Interviewer: What surface of the target does the binder cover?

Designer: A mostly helical face of a COX assembly mitochondrial protein from Zoopagales, where hydrophobic patches lie among charged and polar side chains. No experimental measurements lie behind this: structures and binding effects are all computational predictions.

Interviewer: The target sequence is: MHTLTRQEEEQLLTEFQKRARKHCDPAIKAFADCATGRTVSVIWACRPLQREMNACLKSYGESGELERMKLELLRQKRARAAAASQASTAETRSE

The starting nanobody is: QVQLQESGGGLVQPGGSLRLSCAASGRGFGILFSSWFRQAPGKEREFVAVAVESGGYTFYADSVQGRFTVSRDDAKNTVYLQMNSLKPEDTAVYYCAILALGRDFTASFYWGQGTQVTVSS

Computed backbone of the complex, before any changes:
Amino acid sequence: MHTLTRQEEEQLLTEFQKRARKHCDPAIKAFADCATGRTVSVIWACRPLQREMNACLKSYGESGELERMKLELLRQKRARAAAASQASTAETRSE
Amino acid sequence: QVQLQESGGGLVQPGGSLRLSCAASGRGFGILFSSWFRQAPGKEREFVAVAVESGGYTFYADSVQGRFTVSRDDAKNTVYLQMNSLKPEDTAVYYCAILALGRDFTASFYWGQGTQVTVSS
């Protein structure tokens, strides 16, 4: 197993985005609190908090964490494949 | 991109209930929060409720506190607004809006087309 499937990459991105949300939760909450109770036209006052939230998310996206998660998933896939091959070999030998 | 479709609006008597749904479709996005706004005739679109994904926080406009509840079904990628004890002043077009994190790690708002809620005798 030398690459991730499309489905595995989408699952990994979903998990990475969950981690990014958790990491930037204070900034996301601050923006949400600012927007609460406002009309759409006055949400403009919240633009500085939106920029801070986006800066946090962008910084996390550029942290290398997604690449580290990809490498760990590949390591796990290789380990599972090796274990399955060893089990198949042992089963054949006992017959 | 993200596309939103609201449903569940209609005509209801004062004191009645409705549940609005907002189905989100698209690929490669993560929802940061899900929100509802409403626009009554002659008024600006105003905030109703928000559910912040991380941390599980919800916030409501004072005018709907205790009567409306936001919930979410992650398996269906759908957000709900349960509206109880409806009043004539709740009459409006209700809009779903989500703040979504894209693949470029930038958060953007996406809006639905709206669903009409009318509370009248």

Numbering runs sequentially along each chain, without an antibody scheme. A script picks edits to the binder, and each variant is compared with the incumbent, the best design so far. What about valine in place of Leu101 and leucine in place of Gly102, in CDR3?

Designer: Leu101 packs against target Gln17 and Leu57, and its backbone hydrogen-bonds to that glutamine, which Gly102 only grazes. The variant ranks worse. No reliable pose emerges, so shortening one side chain or crowding its neighbour could be responsible.

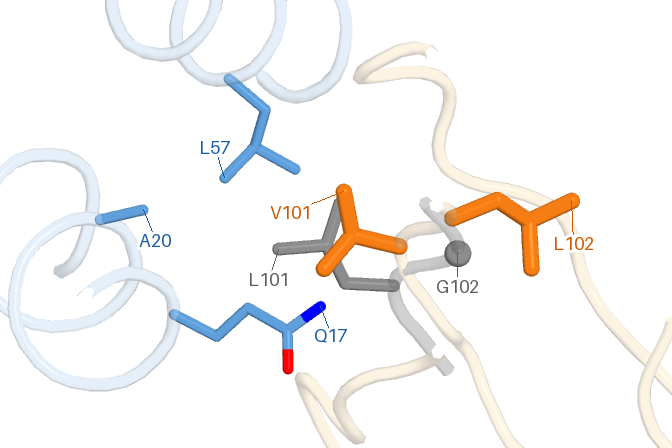
Valine in place of Leu101 and leucine in place of Gly102 near target Gln17 and Leu57, with old side chains gray, new ones orange and target residues blue. Here and below, any dashes link polar atoms that lie close in one sampled model; the text follows the consensus of the predictions, so the two can differ.

Interviewer: Proline in place of Val52 in CDR2, and isoleucine in place of Arg103 in CDR3?

Designer: Val52 brushes target Asp25, Ile28 and Ala32, while Arg103 salt-bridges target Glu10 and rests on Leu13. Predicted affinity decreases. Proline makes little contact, isoleucine keeps no steady partner, and backbone bonds to target Gln17 disappear. Losing the charge pair plausibly contributes.

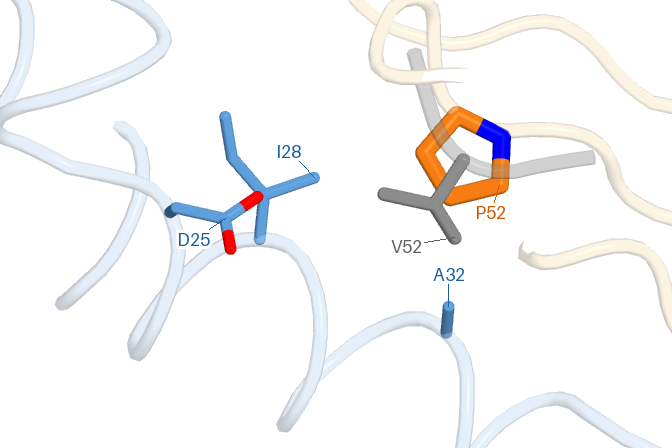
Proline in place of Val52, by target Asp25, Ile28 and Ala32.

Interviewer: How about leucine in place of Val50 and threonine in place of Gly55, both in CDR2?

Designer: Val50 just reaches target Thr36, and Gly55 has no stable contact. The ranking is about the same. Leucine packs on target Ala32 and threonine skims Asp25, apparently adding little.

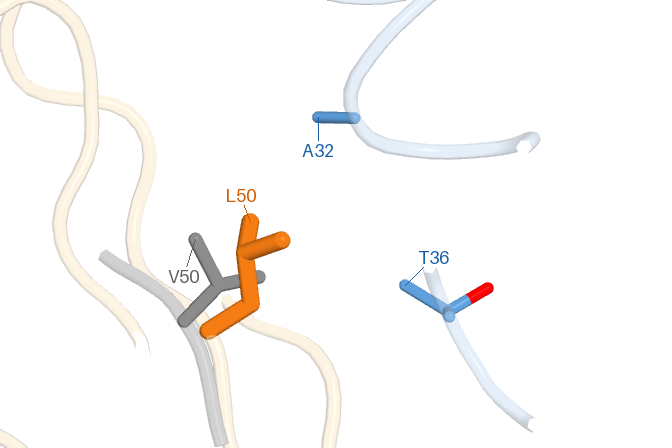
Leucine in place of Val50, by target Ala32 and Thr36.

Interviewer: Leucine in place of Phe29 in CDR1, with tyrosine in place of Phe59 in CDR2?

Designer: Phe29 grazes target Gln17, and Phe59 lies against target Thr36. The pair is predicted to destabilize the complex. Leucine finds target Leu13 and tyrosine keeps Thr36, but binder Gly30 loses its backbone bond to Gln17 and framework Phe37 leaves target Val40 and Ile43. Those indirect losses may outweigh the gains.

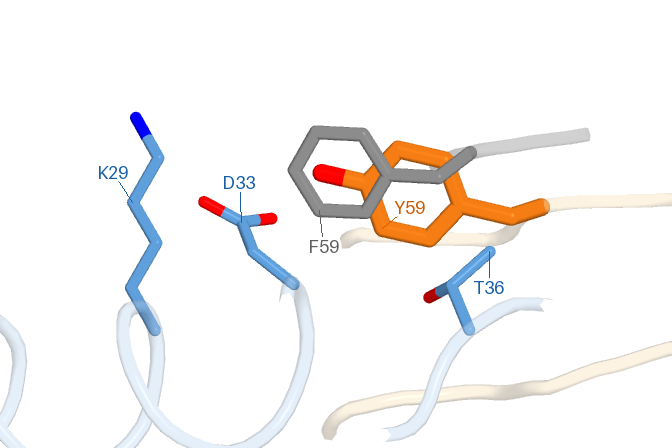
Tyrosine in place of Phe59, near target Lys29, Asp33 and Thr36.

Interviewer: What happens with methionine in place of Leu32 in CDR1 and serine in place of Leu101?

Designer: Leu32 leans on target Arg21, and Leu101 on target Gln17 and Leu57. This ranks worse, with no dependable pose. A small polar serine probably cannot supply leucine's packing, though the methionine may also matter.

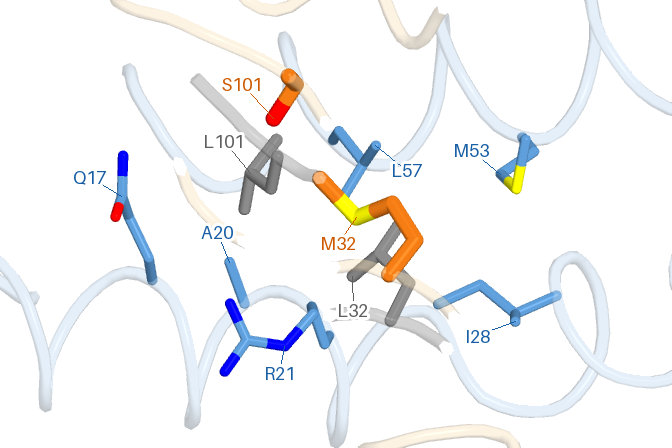
Methionine in place of Leu32 and serine in place of Leu101, near target Gln17, Arg21 and Leu57.

Interviewer: Tryptophan in place of Phe29, and alanine in place of Phe105 in CDR3?

Designer: Phe29 has only its light touch on target Gln17, whereas Phe105 packs against target Phe16 and Gly61. Predicted affinity decreases sharply. The pose is too uncertain to read, but alanine would leave that hydrophobic patch largely uncovered.

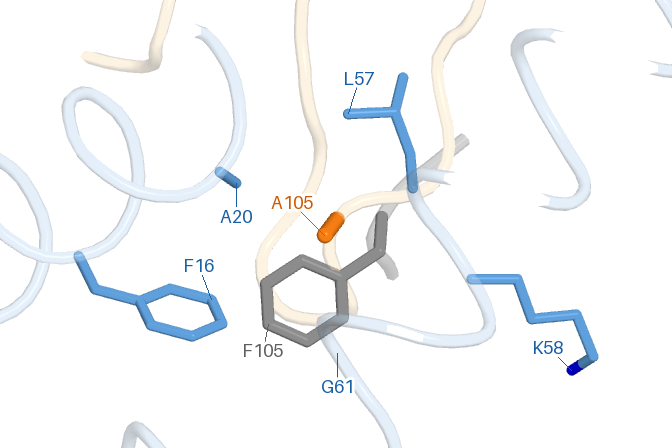
Alanine in place of Phe105, by target Phe16 and Gly61.

Interviewer: And leucine in place of Phe29 with phenylalanine in place of Ser54, in CDR2?

Designer: Phe29 skims target Gln17, and Ser54 hydrogen-bonds to target Asp25. The variant ranks worse. Leu29 gains a backbone bond to Gln17 as Gly30 loses one. The new ring lies on target Arg21 and Lys22 but cannot replace serine's hydrogen bond, a possible cost.

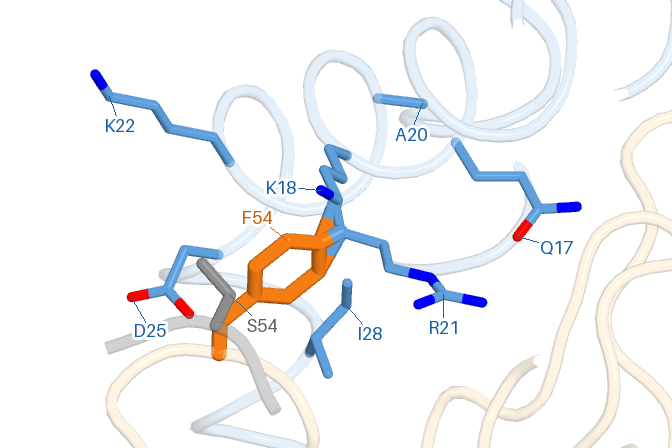
Phenylalanine in place of Ser54, near target Arg21, Lys22 and Asp25.

Interviewer: Leucine in place of Gly28 and phenylalanine in place of Ile31, in CDR1?

Designer: Gly28 brushes target Glu10, Leu13 and Gln17, and Ile31 brushes target Arg21. These edits are predicted to destabilize the complex. Neither larger side chain gains real packing, and framework Glu44 loses hydrogen bonds to target Thr39 and Ser41, perhaps because the binder shifts.

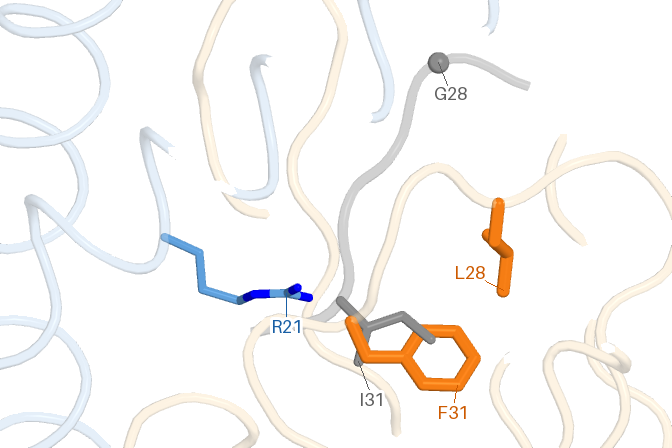
Leucine in place of Gly28 and phenylalanine in place of Ile31, with target Arg21 and the old binder laid onto the new pose.

Interviewer: Proline in place of Gly55, plus phenylalanine in place of Tyr57 in CDR2?

Designer: Gly55 has no steady partner, and Tyr57 packs on target Lys29. Predicted affinity is essentially unchanged. Proline only grazes target Asp25, and phenylalanine Asp33, suggesting the tyrosine's packing is dispensable.

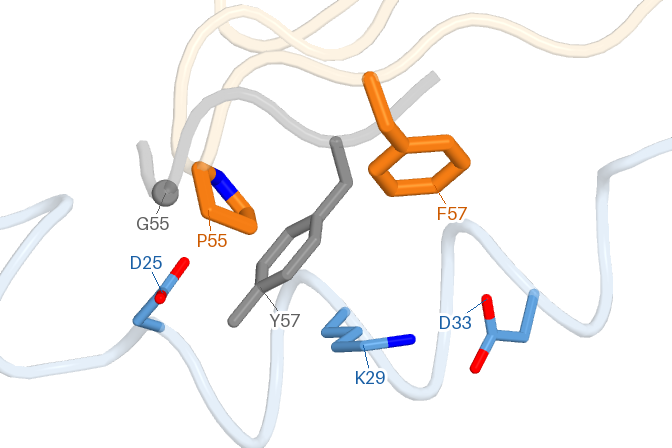
Proline in place of Gly55 and phenylalanine in place of Tyr57, near target Asp25, Lys29 and Asp33.

Interviewer: What about tryptophan in place of Leu32 and serine in place of Phe105?

Designer: Leu32 sits against target Arg21, and Phe105 covers target Phe16 and Gly61. The variant ranks far worse and yields no trustworthy pose. As with alanine, a small residue at 105 is a likely cause, although tryptophan could add crowding.

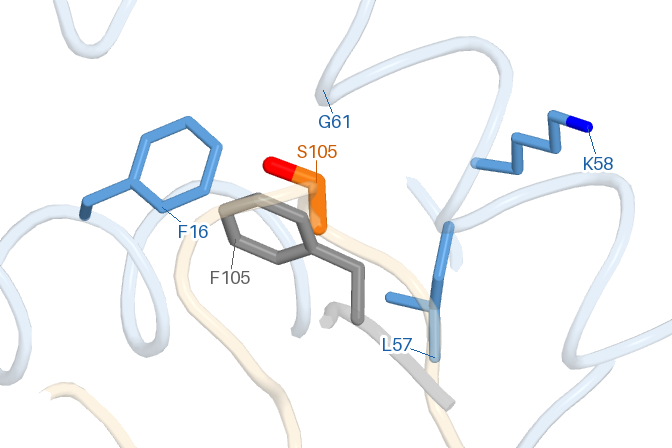
Serine in place of Phe105, by target Phe16 and Gly61.

Interviewer: Arginine in place of Gly28, with glutamate in place of Thr106 in CDR3?

Designer: Gly28 lightly touches target Glu10, Leu13 and Gln17, and Thr106 target Asn54. Predicted affinity decreases. Arginine hydrogen-bonds to target Thr14, but glutamate approaches Lys58 without forming a salt bridge, and framework contacts with target Thr39 and Val40 are lost. Both larger residues at 28 accompany framework losses, so glycine may suit this loop.

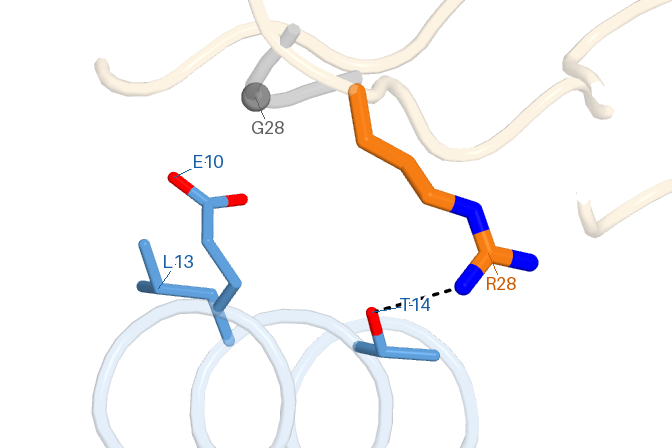
Arginine in place of Gly28, near target Glu10, Leu13 and Thr14.

Interviewer: Arginine in place of Gly30 in CDR1, and tyrosine in place of Val52?

Designer: Gly30 makes a backbone bond to target Gln17, and Val52 hardly reaches target Asp25, Ile28 and Ala32. This ranks better and becomes the incumbent. Arginine packs along target Gln17 and Lys18. Tyrosine lies on target Ile28, Lys29 and Ala32 and hydrogen-bonds to Arg21 and Asp25, while binder Gly102 gains a backbone bond to Gln17. Both edits seem to fill underused space, and neither can take sole credit.

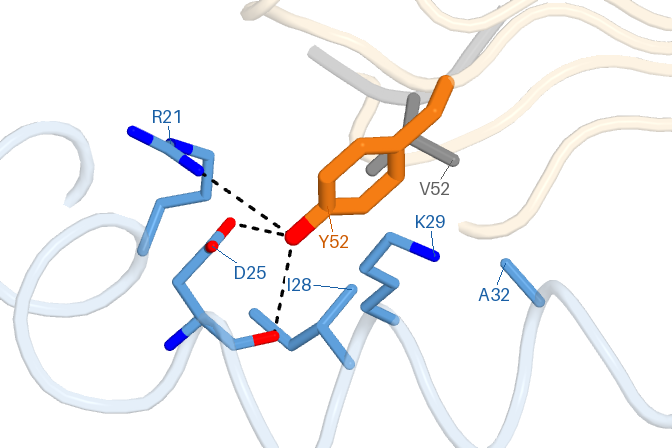
Tyrosine in place of Val52, among target Arg21, Asp25, Ile28, Lys29 and Ala32.

Interviewer: Histidine in place of Gly102 and threonine in place of Phe105?

Designer: Gly102 has that backbone bond to target Gln17, and Phe105 still covers target Phe16 and Gly61. The pair is predicted to destabilize the complex greatly. Threonine keeps those partners and bonds to the backbone of target Leu57, but offers less hydrophobic surface. Histidine loses the Gln17 bond, as does binder Gly28. Either edit could be costly.

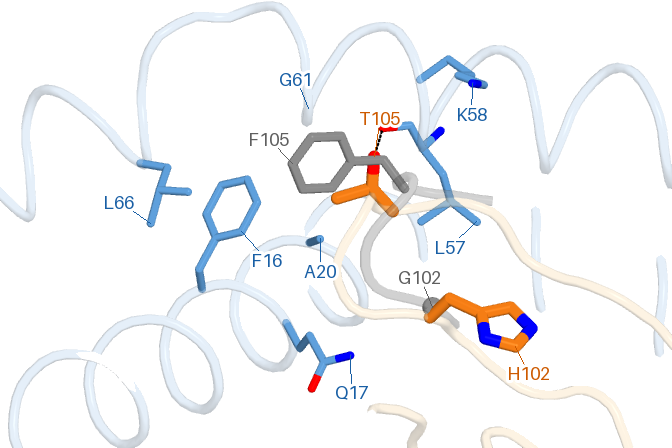
Histidine in place of Gly102 and threonine in place of Phe105, near target Phe16, Gln17, Leu57 and Gly61.

Interviewer: Phenylalanine in place of Tyr57, with methionine in place of Leu101?

Designer: Tyr57 now only brushes target Asp33 and Thr36, while Leu101 holds target Gln17 and Leu57. The variant ranks about level, so the incumbent stays. Phenylalanine has no lasting contact. Methionine lacks the backbone bond but packs on target Gln17, Ala20 and Leu57, suggesting that a long hydrophobic chain serves where valine and serine may not.

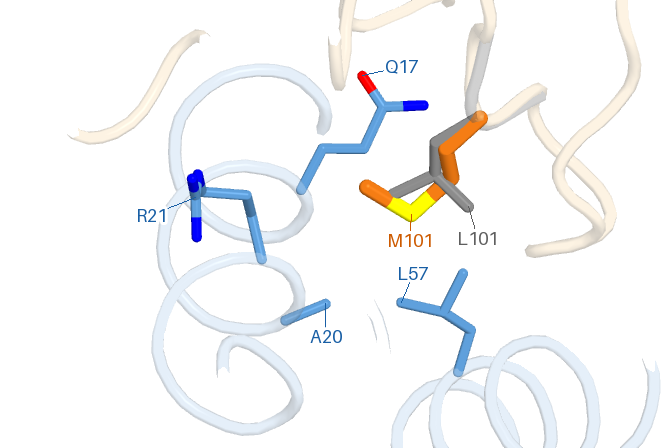
Methionine in place of Leu101, by target Gln17, Ala20 and Leu57.

Interviewer: Aspartate in place of Gly55, and methionine in place of Phe105?

Designer: Gly55 still lacks a partner, and Phe105 rests on target Phe16 and Gly61. Predicted affinity increases, and both edits carry forward. Aspartate salt-bridges target Lys29, which neither threonine nor proline could do there. Methionine keeps the ring's partners, so that patch apparently needs hydrophobic bulk more than aromaticity. Binder Tyr52 also switches its hydrogen bonding from target Asp25 to Asp33.

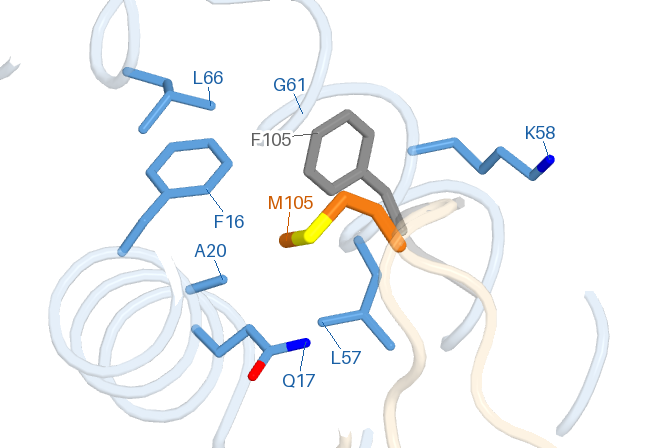
Methionine in place of Phe105, by target Phe16 and Gly61.

Interviewer: Glutamine in place of Phe29, and asparagine in place of Val50?

Designer: Phe29 grazes target Gln17, and Val50 target Thr36. The predicted stability hardly moves. Glutamine stays marginal, and asparagine hydrogen-bonds to Thr36, possibly offset by binder Leu32 and Tyr52 losing some packing.

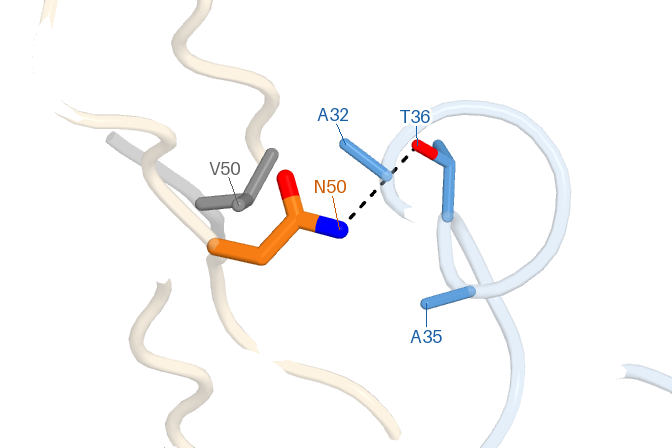
Asparagine in place of Val50, near target Ala32, Ala35 and Thr36.

Interviewer: Leucine in place of Arg30, with leucine in place of Phe109 in CDR3?

Designer: Arg30 packs on target Gln17 and Lys18 but sits near the like charge of target Arg21. Phe109 by now scarcely touches target Phe31. The edits are predicted to stabilize the complex, giving a new incumbent. Leu30 packs on Gln17, Lys18 and Arg21, probably keeping the fit while relieving repulsion. Leu109 has no steady contact, and its share is unknown.

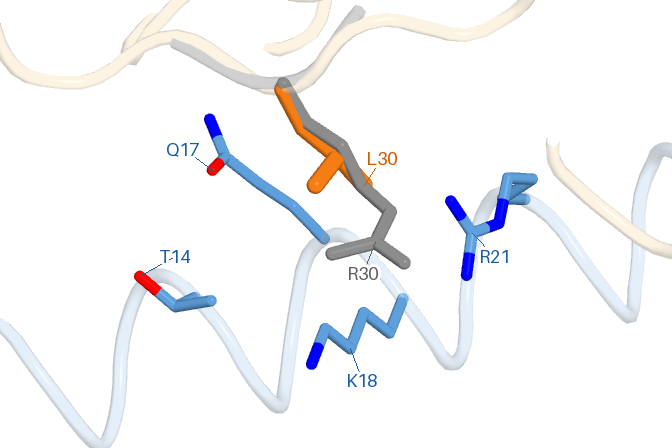
Leucine in place of Arg30, by target Gln17, Lys18 and Arg21.

Interviewer: Isoleucine in place of Leu30, and arginine in place of Tyr52?

Designer: Leu30 has those same partners. Tyr52 packs on target Lys29 and Ala32 and hydrogen-bonds to Asp33 and Arg38. The ranking barely changes, and neither edit is kept. Isoleucine matches leucine's contacts. Arginine retains the packing and salt-bridges Asp33, but its closeness to the positive Lys29 may cancel the gain.

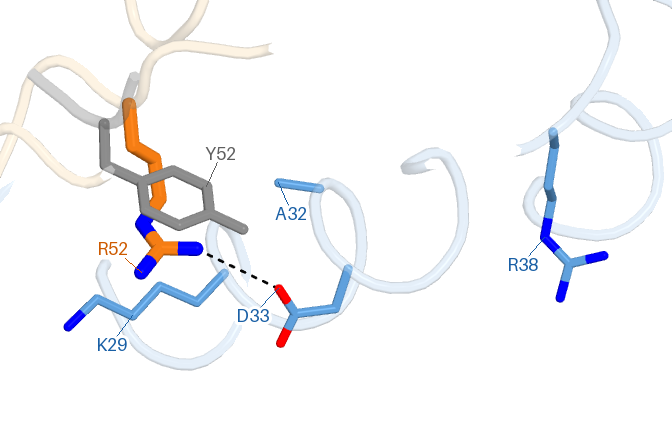
Arginine in place of Tyr52, among target Lys29, Ala32, Asp33 and Arg38.

Interviewer: Tyrosine in place of Glu53 in CDR2, and leucine in place of Tyr57?

Designer: Glu53 lies against target Arg21, and Tyr57 just reaches target Arg38. Predicted affinity stays about the same. The new tyrosine also packs on Arg21, and leucine only skims target Lys29, so neither position seems demanding.

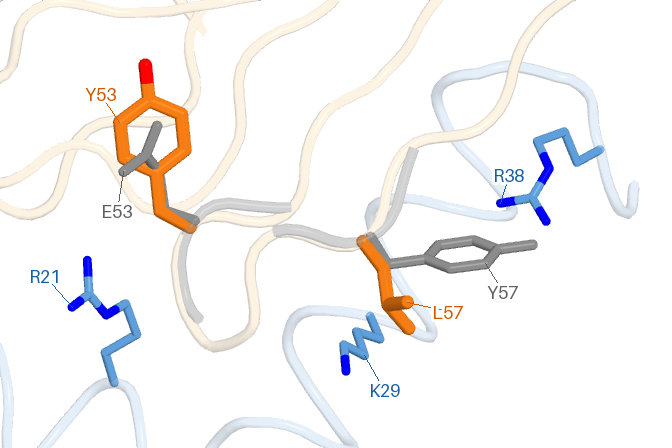
Tyrosine in place of Glu53 and leucine in place of Tyr57, near target Arg21, Lys29 and Arg38.

Interviewer: Which design comes out best overall?

Designer: The incumbent with Leu30, Tyr52, Asp55, Met105 and Leu109. It ranks far better than the start, with a confidently predicted interface.

Its sequence is: QVQLQESGGGLVQPGGSLRLSCAASGRGFLILFSSWFRQAPGKEREFVAVAYESDGYTFYADSVQGRFTVSRDDAKNTVYLQMNSLKPEDTAVYYCAILALGRDMTASLYWGQGTQVTVSS

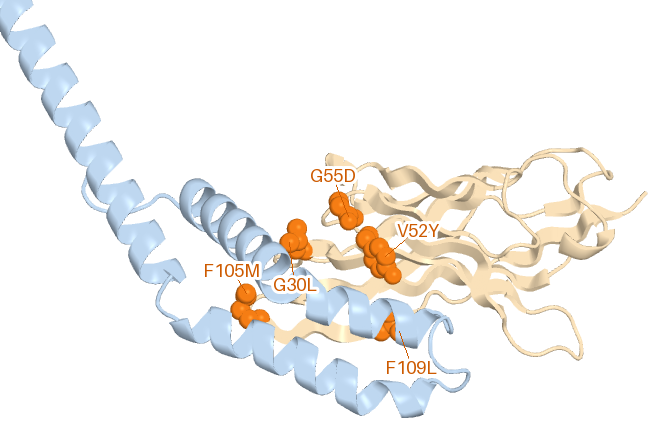
The final complex, with the target pale blue, the binder pale orange and side chains that differ from the start as orange spheres.

Interviewer: What does this target want from a binder?

Designer: The edits come in pairs, so individual preferences are inferences. In CDR3, the predictions favor long hydrophobic side chains: leucine or methionine at 101 against target Gln17 and Leu57, and methionine or phenylalanine at 105 over target Phe16 and Gly61. They favor keeping Arg103 for target Glu10, and Gly28 and Gly102, whose backbones bond to target Gln17.

In CDR1, they favor leucine or isoleucine at 30, along target Gln17, Lys18 and Arg21, with Leu32 on target Arg21 and Ile28. Binder Phe33 and Leu99, never edited, cover target Phe31. In CDR2, they favor a large hydrogen-bonding residue at 52 that reaches across target Lys29 and Ala32, serine at 54 for target Asp25, and aspartate at 55 for target Lys29. Binder positions 50, 53 and 57 appear tolerant.

They argue against small side chains at 101 or 105, bulk at 28 or 102, and positive charge beside target Arg21.